Nanobody mutations against a PRC-barrel domain-containing protein

The target was a PRC-barrel domain-containing protein from Actinomycetes: MLFSEATGRTVISTSTAETVGTVAGLLIDAATARIVAVQLKKTSGNGDTLHWPDLTSFGADRVTVPNADVVTTATGTAADLGTKSTELLGKRLLTDAGTEIGTVDDIDFDPASGVVIALRTRDGAVDGDRLIGCGSYAVIVKHS

The starting nanobody, numbered sequentially along its chain, was: EVQLVESGGGLVQAGGSLRLSCVASGIPIEEYALAWYRQPPGNERDWVATIVGRSTTYADSVKGRFTVSRDNAKNTLYLQMNSLEPEDTATYYCWDMEQGIWGQGTLVTVSS

The two are predicted to dock like this:
């Protein structure tokens, strides 16, 4: 599933069938190449963060959760990542040998597991298992 | 604010050794991709070595002679340079590759 296709997707509570919010972003732990949380907008409460384990399903049409209470403020890894960088799209892509190989145009992820499958560039895809770091300046991958 | 400050440069004879230090503030260095670069007089900056987590990577020209390491308690990155050659003469920089922050550099001159 592409991150660009996931943005704007409605989040629905299965217990009430009501809208909880909409997908605004994904928090990715570059060290593990996994989505740790979904950032939401238009939420009814004070929280804007949906931690990955609290999802019921990341579906093709909508995201589902058990209830609105799983949307909270960021904790654990998700809170820590909020201080490094939250924007991967458009970011420089550097190898660990210091070579710039393009920019991140999109992210392909597995909606069942939250694993980053690939980073998409103009010149092709970089396997998600090469991902090792991400900051405000660049996403870092193994030069392989 | 992230800052990187290099030190330990100087004049050394060929075959000698130096250890460069890069003291970081504003980040815990063990959590970031950090690199050493060097700029020979009149040339562009060249990549020397990178450390990410427990992984290290070296340019072919320095493999077996240079070792990158860090001391997390001192928040300091090191470059141990052995068997120095005149071609190693450069200003050496540490770089936070994730945030794009450069140090001010430290000059190493290797005399024949």
């Amino acid at each position: 599933m592409l991150f660009s296709e996931a943005t704007g997707r409605t989040v629905i509570s299965t217990s009430t069938a009501e809208t909880v919010g909409t997908v605004a972003g994904l928090l990715i732990d570059a060290a593990t190449a996994r989505i740790v949380a979904v950032q939401l907008k238009k939420t009814s409460g004070n929280g804007d963060t949906l931690h990955w384990p609290d999802l019921t399903s990341f579906g093709a049409d909508r995201v589902t959760v058990p209830n609105a209470d799983v949307v909270t403020t960021a904790t654990g890894t998700a809170a820590d990542l909020g201080t490094k960088s939250t924007e991967l799209l458009g970011k420089r892509l550097l190898t660990d040998a210091g070579t710039e190989i393009g920019t991140v145009d999109d992210i392909d992820f597995d909606p069942a597991s939250g694993v980053v499958i690939a980073l998409r560039t103009r010149d092709g895809a970089v396997d998600g298992d090469r991902l090792i770091g991400c900051g405000s300046y660049a996403v870092i991958v193994k030069h392989s | 604010e992230v800052q990187l400050v290099e030190s330990g440069g100087g004049l050394v004879q060929a075959g000698g050794s130096l250890r460069l230090s890069c003291v970081a503030s504003g980040i815990p260095i063990e959590e970031y991709a950090l690199a050493w670069y060097r700029q020979p007089p009149g040339n562009e900056r060249d990549w020397v070595a990178t450390i990410v987590g427990r992984s290290t990577t070296y340019a072919d020209s320095v493999k077996g002679r240079f070792t990158v390491s860090r001391d997390n308690a001192k928040n300091t990155l090191y470059l141990q340079m052995n068997s120095l050659e005149p071609e190693d003469t450069a200003t050496y920089y540490c770089w936070d590759m994730e945030q794009g922050i450069w140090g001010q550099g430290t000059l190493v001159t290797v005399s024949s």

Every structure, and every gain or loss described here, was a computational estimate rather than a measurement.

Trial 1. We began with Met97 to Phe and Gln99 to Met, which were predicted to impair binding severely. In the nanobody's CDR3, Met97 had brushed the target around Asp96 and Ile140, while Gln99 grazed target Ser136 and Tyr137. The variant could not be placed reliably. A rigid ring may have fitted poorly where flexible methionine had been.

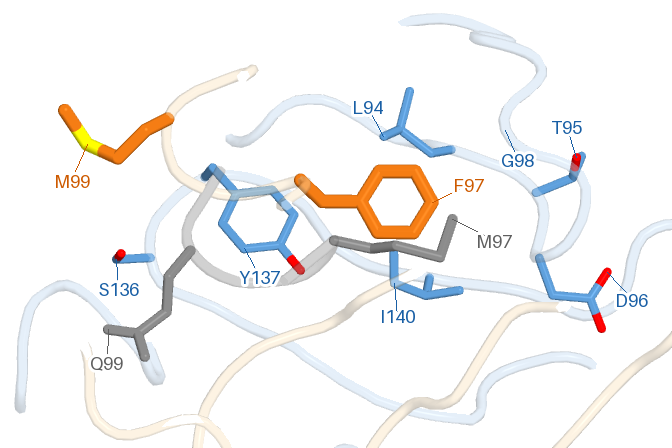
Met97 to Phe and Gln99 to Met near target Asp96, Tyr137 and Ile140, with old side chains gray, new ones orange and target residues blue. Dashes in these pictures mark polar contacts in a single prediction; only those that persist from model to model count as bonds in the text.

Trial 2. Met97 to Asp, Glu98 to Ser and Gln99 to Val scored below the starting design, with no dependable pose. Unlike its lightly engaged neighbors, Glu98 had formed a salt bridge with target Lys84 and backbone hydrogen bonds with target Ser136, Tyr137 and Ala138. Serine could not supply that charge, one possible reason for the decline.

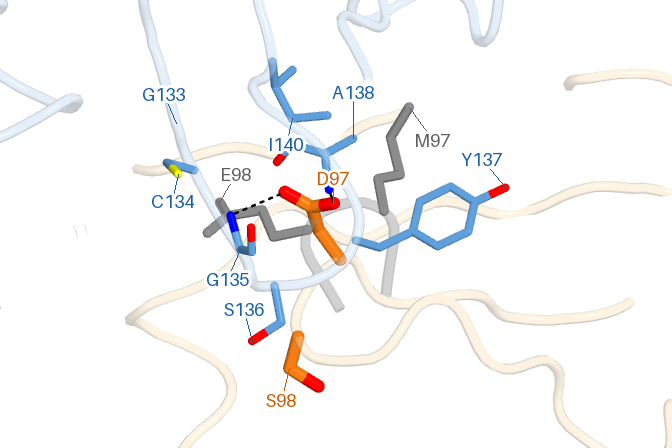
Met97 to Asp and Glu98 to Ser beside target Ser136, Tyr137 and Ala138.

Trial 3. Glu31 to Trp, Val52 to Leu and Thr57 to Lys were predicted to be damaging. The backbone of Glu31, in CDR1, had bonded to target Lys84. In CDR2, Val52 had rested on target Ile132, and Thr57 had skimmed target Asp96 and His143. All the replacements were larger, but without a credible complex, crowding remained a guess.

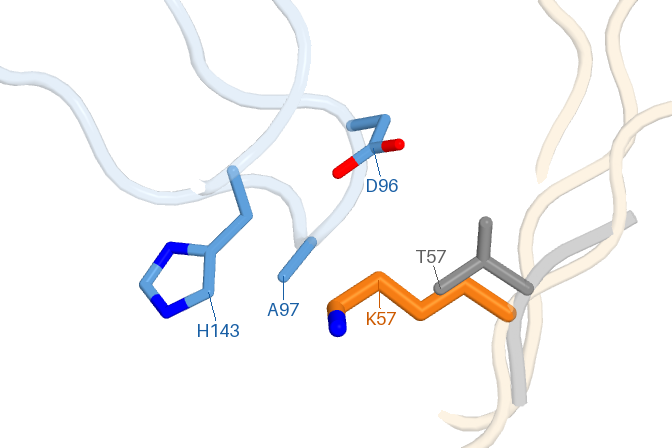
Thr57 to Lys near target Asp96, Ala97 and His143.

Trial 4. Ser55 to Trp, Gln99 to Leu and Gly100 to Asp were predicted to improve binding, and this became the working design. Where serine had made no lasting contact, Trp55 lay against target Ala31 and Ile132. Leu99 settled on target Tyr137, plausibly a better match for that ring than polar glutamine, while Asp100 had no stable partner. The pose also shifted: nanobody Glu31 and Tyr32 engaged target Ser136, and Trp95 left target Leu94 and Tyr137. No single mutation could take the credit.

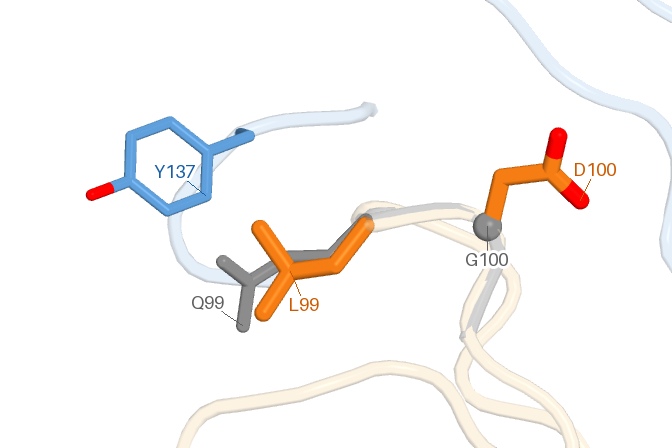
Gln99 to Leu and Gly100 to Asp near target Tyr137, with the old nanobody laid onto the new pose.

Trial 5. Tyr32 to Val and Thr50 to Val scored far below the working design, and the pose became uncertain. Tyr32 had leaned on target Ser136 and Tyr137, while Thr50, in CDR2, had hydrogen-bonded to the backbone of target Asp96. Valine offered neither the broad ring nor the hydroxyl, and either loss could have mattered.

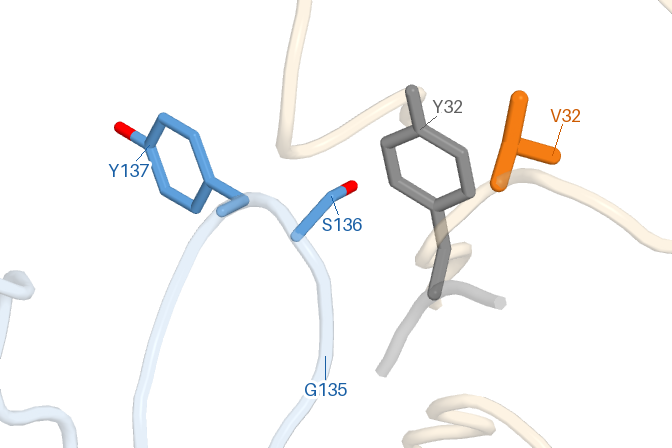
Tyr32 to Val beside target Gly135, Ser136 and Tyr137.

Trial 6. Glu31 to Asp, Trp55 to Ser and Leu99 to Arg were predicted to impair binding. Position 31 lost its backbone bonds to target Ser136 and only grazed target Lys84. Ser55 gave up the contact with target Ala31 and Ile132, and charged Arg99 merely brushed target Tyr137, where leucine had sat snugly. Nanobody Thr57 also lost a hydrogen bond to target Asp96, suggesting a general loosening.

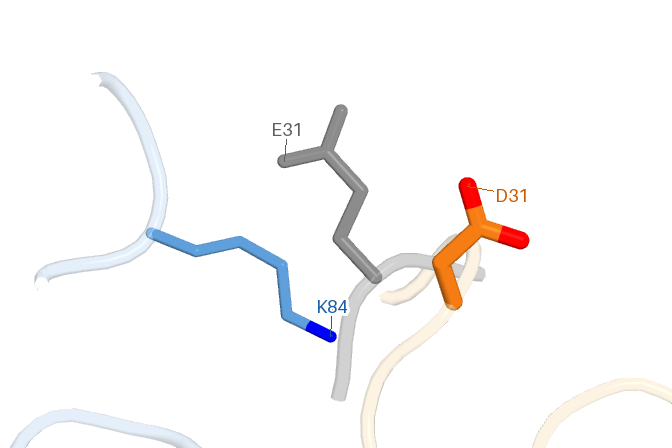
Glu31 to Asp near target Lys84, with the old nanobody laid onto the new pose.

Trial 7. Val52 to Ile with Glu98 to Ser was predicted to be very damaging. Val52 had nestled among target Ile132, Gly133, Cys134 and Ile140. In the working design, the Glu98 side chain hydrogen-bonded to the backbone of target Ser136, Tyr137 and Ala138, while its own backbone bonded to target Arg92. No trustworthy pose emerged, perhaps because serine was too short to reach that loop or isoleucine too large for its niche.

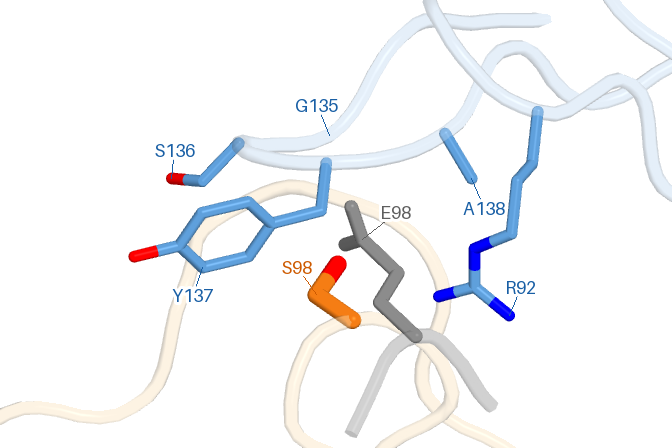
Glu98 to Ser near target Arg92 and Gly135 through Ala138, with the variant laid onto the earlier pose.

Trial 8. Trp55 to Phe, Glu98 to Val and Leu99 to Thr scored far below the working design and left the docking unresolved. Phenylalanine kept a ring where Trp55 had met target Ala31 and Ile132. Valine's side chain, however, could not replace the hydrogen bonds of Glu98, and threonine offered target Tyr137 less nonpolar surface than leucine.

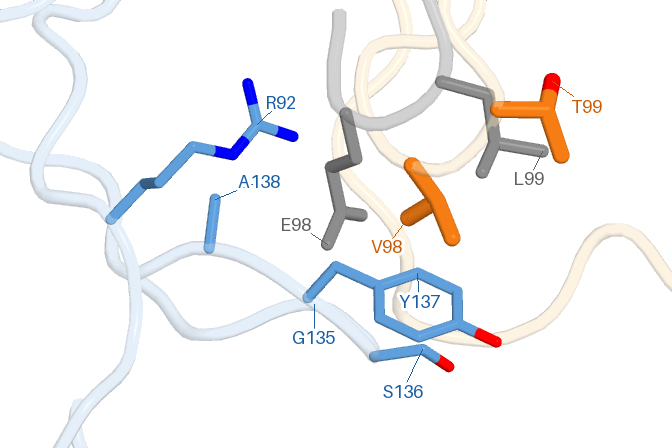
Glu98 to Val and Leu99 to Thr near target Arg92, Ser136 and Tyr137, with the variant laid onto the earlier pose.

Trial 9. Glu31 to Asp and Trp55 to Val were predicted to improve binding greatly, and both entered the working design. Asp31 kept the backbone bonds to target Ser136, and Val55 still lay on target Ala31 and Ile132, so the contacts did not explain the gain. Evidently position 55 did not need a large ring. Asp31 had also appeared in trial 6, a reminder that a mutation's company matters.

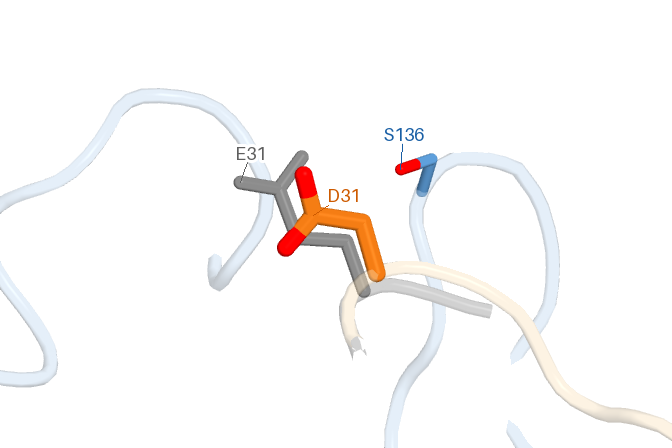
Glu31 to Asp beside target Ser136.

Trial 10. Pro28 to Asn, Glu30 to Met and Val55 to Gly were predicted to be advantageous and were carried forward. The CDR1 positions 28 and 30 had no persistent target contact before or after. Gly55 only skimmed target Ile132, but nanobody Thr57 now rested against that residue. Glycine may have let CDR2 settle differently, although its effect was not isolated.

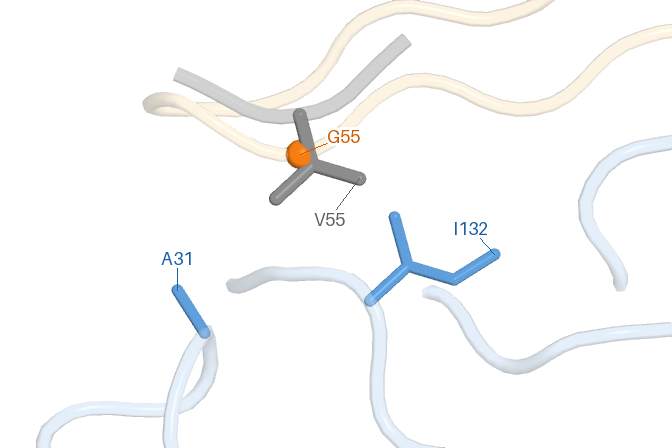
Val55 to Gly near target Ala31 and Ile132.

Trial 11. Arg54 to Ser and Glu98 to Trp were predicted to impair binding sharply. Arg54, in CDR2, had formed a salt bridge with target Asp29 and touched target Ala31, whereas serine held neither. Trp98 only brushed target Tyr137 and Ala138, without glutamate's hydrogen bonds, and nanobody Leu99 slipped off that tyrosine. Bulk apparently did not make up for the missing polar contacts.

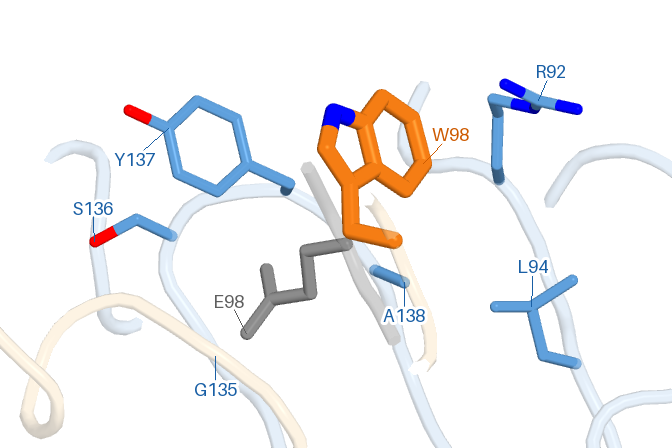
Glu98 to Trp near target Arg92, Leu94 and Gly135 through Ala138.

Trial 12. Gly55 to Phe, Glu98 to Ile and Leu99 to Pro scored far below the working design, with no convincing placement. Phenylalanine added bulk near target Ile132, and isoleucine removed the carboxylate that had held the target's loop. Proline replaced the leucine on target Tyr137 and may also have distorted CDR3.

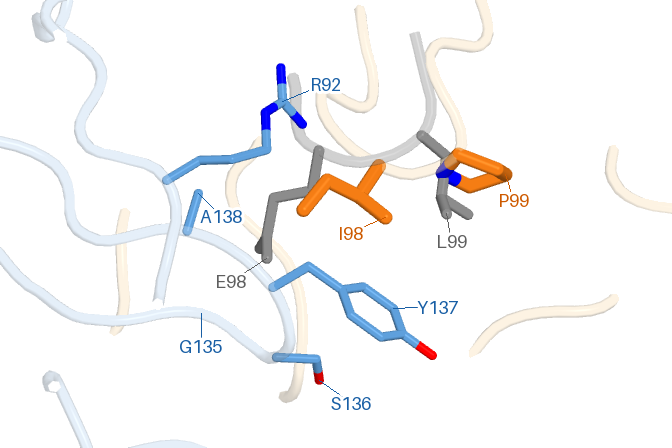
Glu98 to Ile and Leu99 to Pro near target Arg92, Tyr137 and Ala138, with the variant laid onto the earlier pose.

Trial 13. Tyr32 to Phe, Thr57 to Asp and Glu98 to Gln were predicted to be highly damaging. Phe32 kept target Tyr137 but lost target Ser136. Thr57 had hydrogen-bonded to target Asp96, whereas Asp57 put a like charge beside it, probably causing repulsion. Gln98 lay on target Leu94 without the former hydrogen bonds, hinting that the loop preferred glutamate's charge as well as its length.

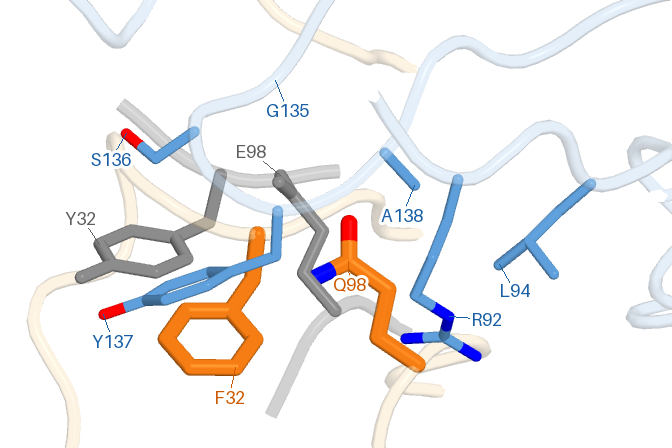
Glu98 to Gln and Tyr32 to Phe near target Leu94, Ser136 and Tyr137.

Trial 14. With Asp31 to Glu, Ala33 to Ile and Glu98 to Ile, the variant scored far below the working design. The pose moved, and Glu31 lost hold of target Ser136. In CDR1, Ile33 added target Ile132 to alanine's contact with target Ile140. Ile98 bonded to target Ser136 and Tyr137 only through its backbone, and framework Trp47 left target Asp96. The added nonpolar contact seemingly could not offset these losses.

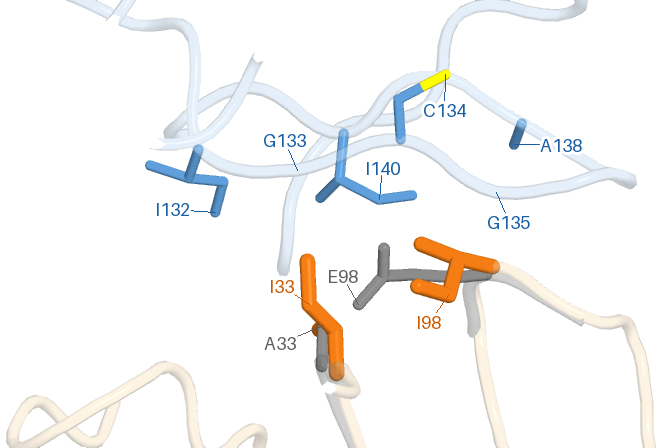
Glu98 to Ile and Ala33 to Ile near target Ile132, Cys134 and Ile140, with the old nanobody laid onto the new pose.

Trial 15. Ala33 to Leu and Leu99 to Trp were predicted to impair binding heavily, and no reliable complex was found. Ala33 had fitted against target Ile140, and Leu99 against target Tyr137. Both replacements were nonpolar but larger, so either site may have lacked room.

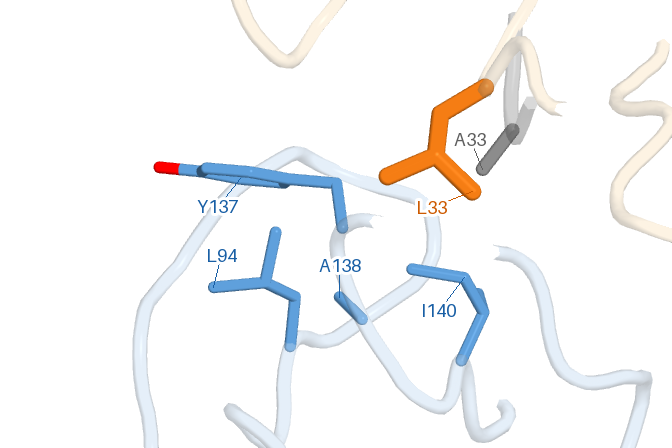
Ala33 to Leu near target Leu94, Tyr137 and Ile140.

Trial 16. Tyr32 to Ala and Val52 to Thr were predicted to be very damaging. Ala32 no longer reached target Ser136 or Tyr137. Thr52, shaped like valine but polar, kept only target Ile132 from valine's largely nonpolar niche. The pose shifted, and nanobody Asp31 lost its bonds to target Ser136, suggesting that these packing contacts had helped orient the nanobody.

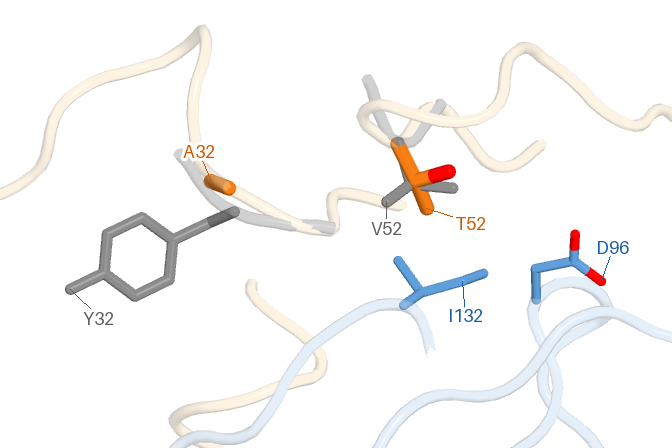
Val52 to Thr and Tyr32 to Ala with target Asp96 and Ile132, the old nanobody laid onto the new pose.

The best design came from trial 10. It carried Pro28 to Asn, Glu30 to Met, Glu31 to Asp, Ser55 to Gly, Gln99 to Leu and Gly100 to Asp, and scored far above the start, with a confidently modelled interface.

Its sequence was: EVQLVESGGGLVQAGGSLRLSCVASGINIMDYALAWYRQPPGNERDWVATIVGRGTTYADSVKGRFTVSRDNAKNTLYLQMNSLEPEDTATYYCWDMELDIWGQGTLVTVSS

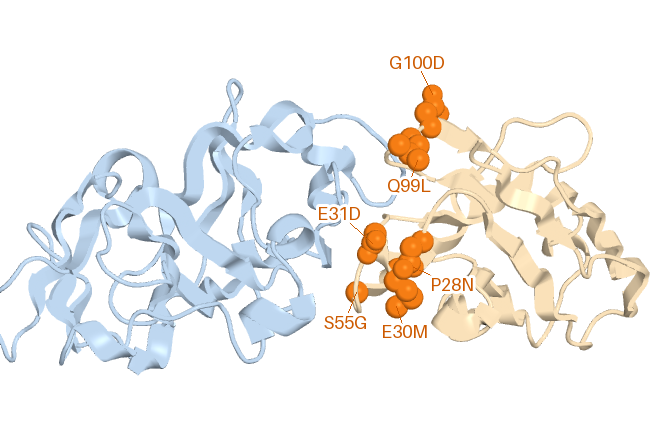
The whole final complex, with the target pale blue, the nanobody pale orange and side chains that differ from the start as orange spheres.

So what did this target want? Above all, the predictions favored glutamate at nanobody position 98, hydrogen-bonding to the backbone of target Ser136 through Ala138. Every variant replacing it scored lower, although each carried other mutations. Around that loop, they favored Tyr32 and Leu99 against target Tyr137, and the backbone of Asp31 against target Ser136.

On the nonpolar patch at target Ile132 and Ile140, they favored the compact Ala33 and Val52. Target Asp96 was served by hydrogen bonds from nanobody Trp47, Thr50 and Thr57 and by packing from Met97, while Tyr37 bonded to the backbone of target Ala97 and Arg54 paired with target Asp29. Position 55 accepted very different sizes.

With the caution that mutations always came in groups, the predictions argued against losing Glu98, shrinking Tyr32, enlarging positions 33 or 52, and placing a negative charge beside target Asp96.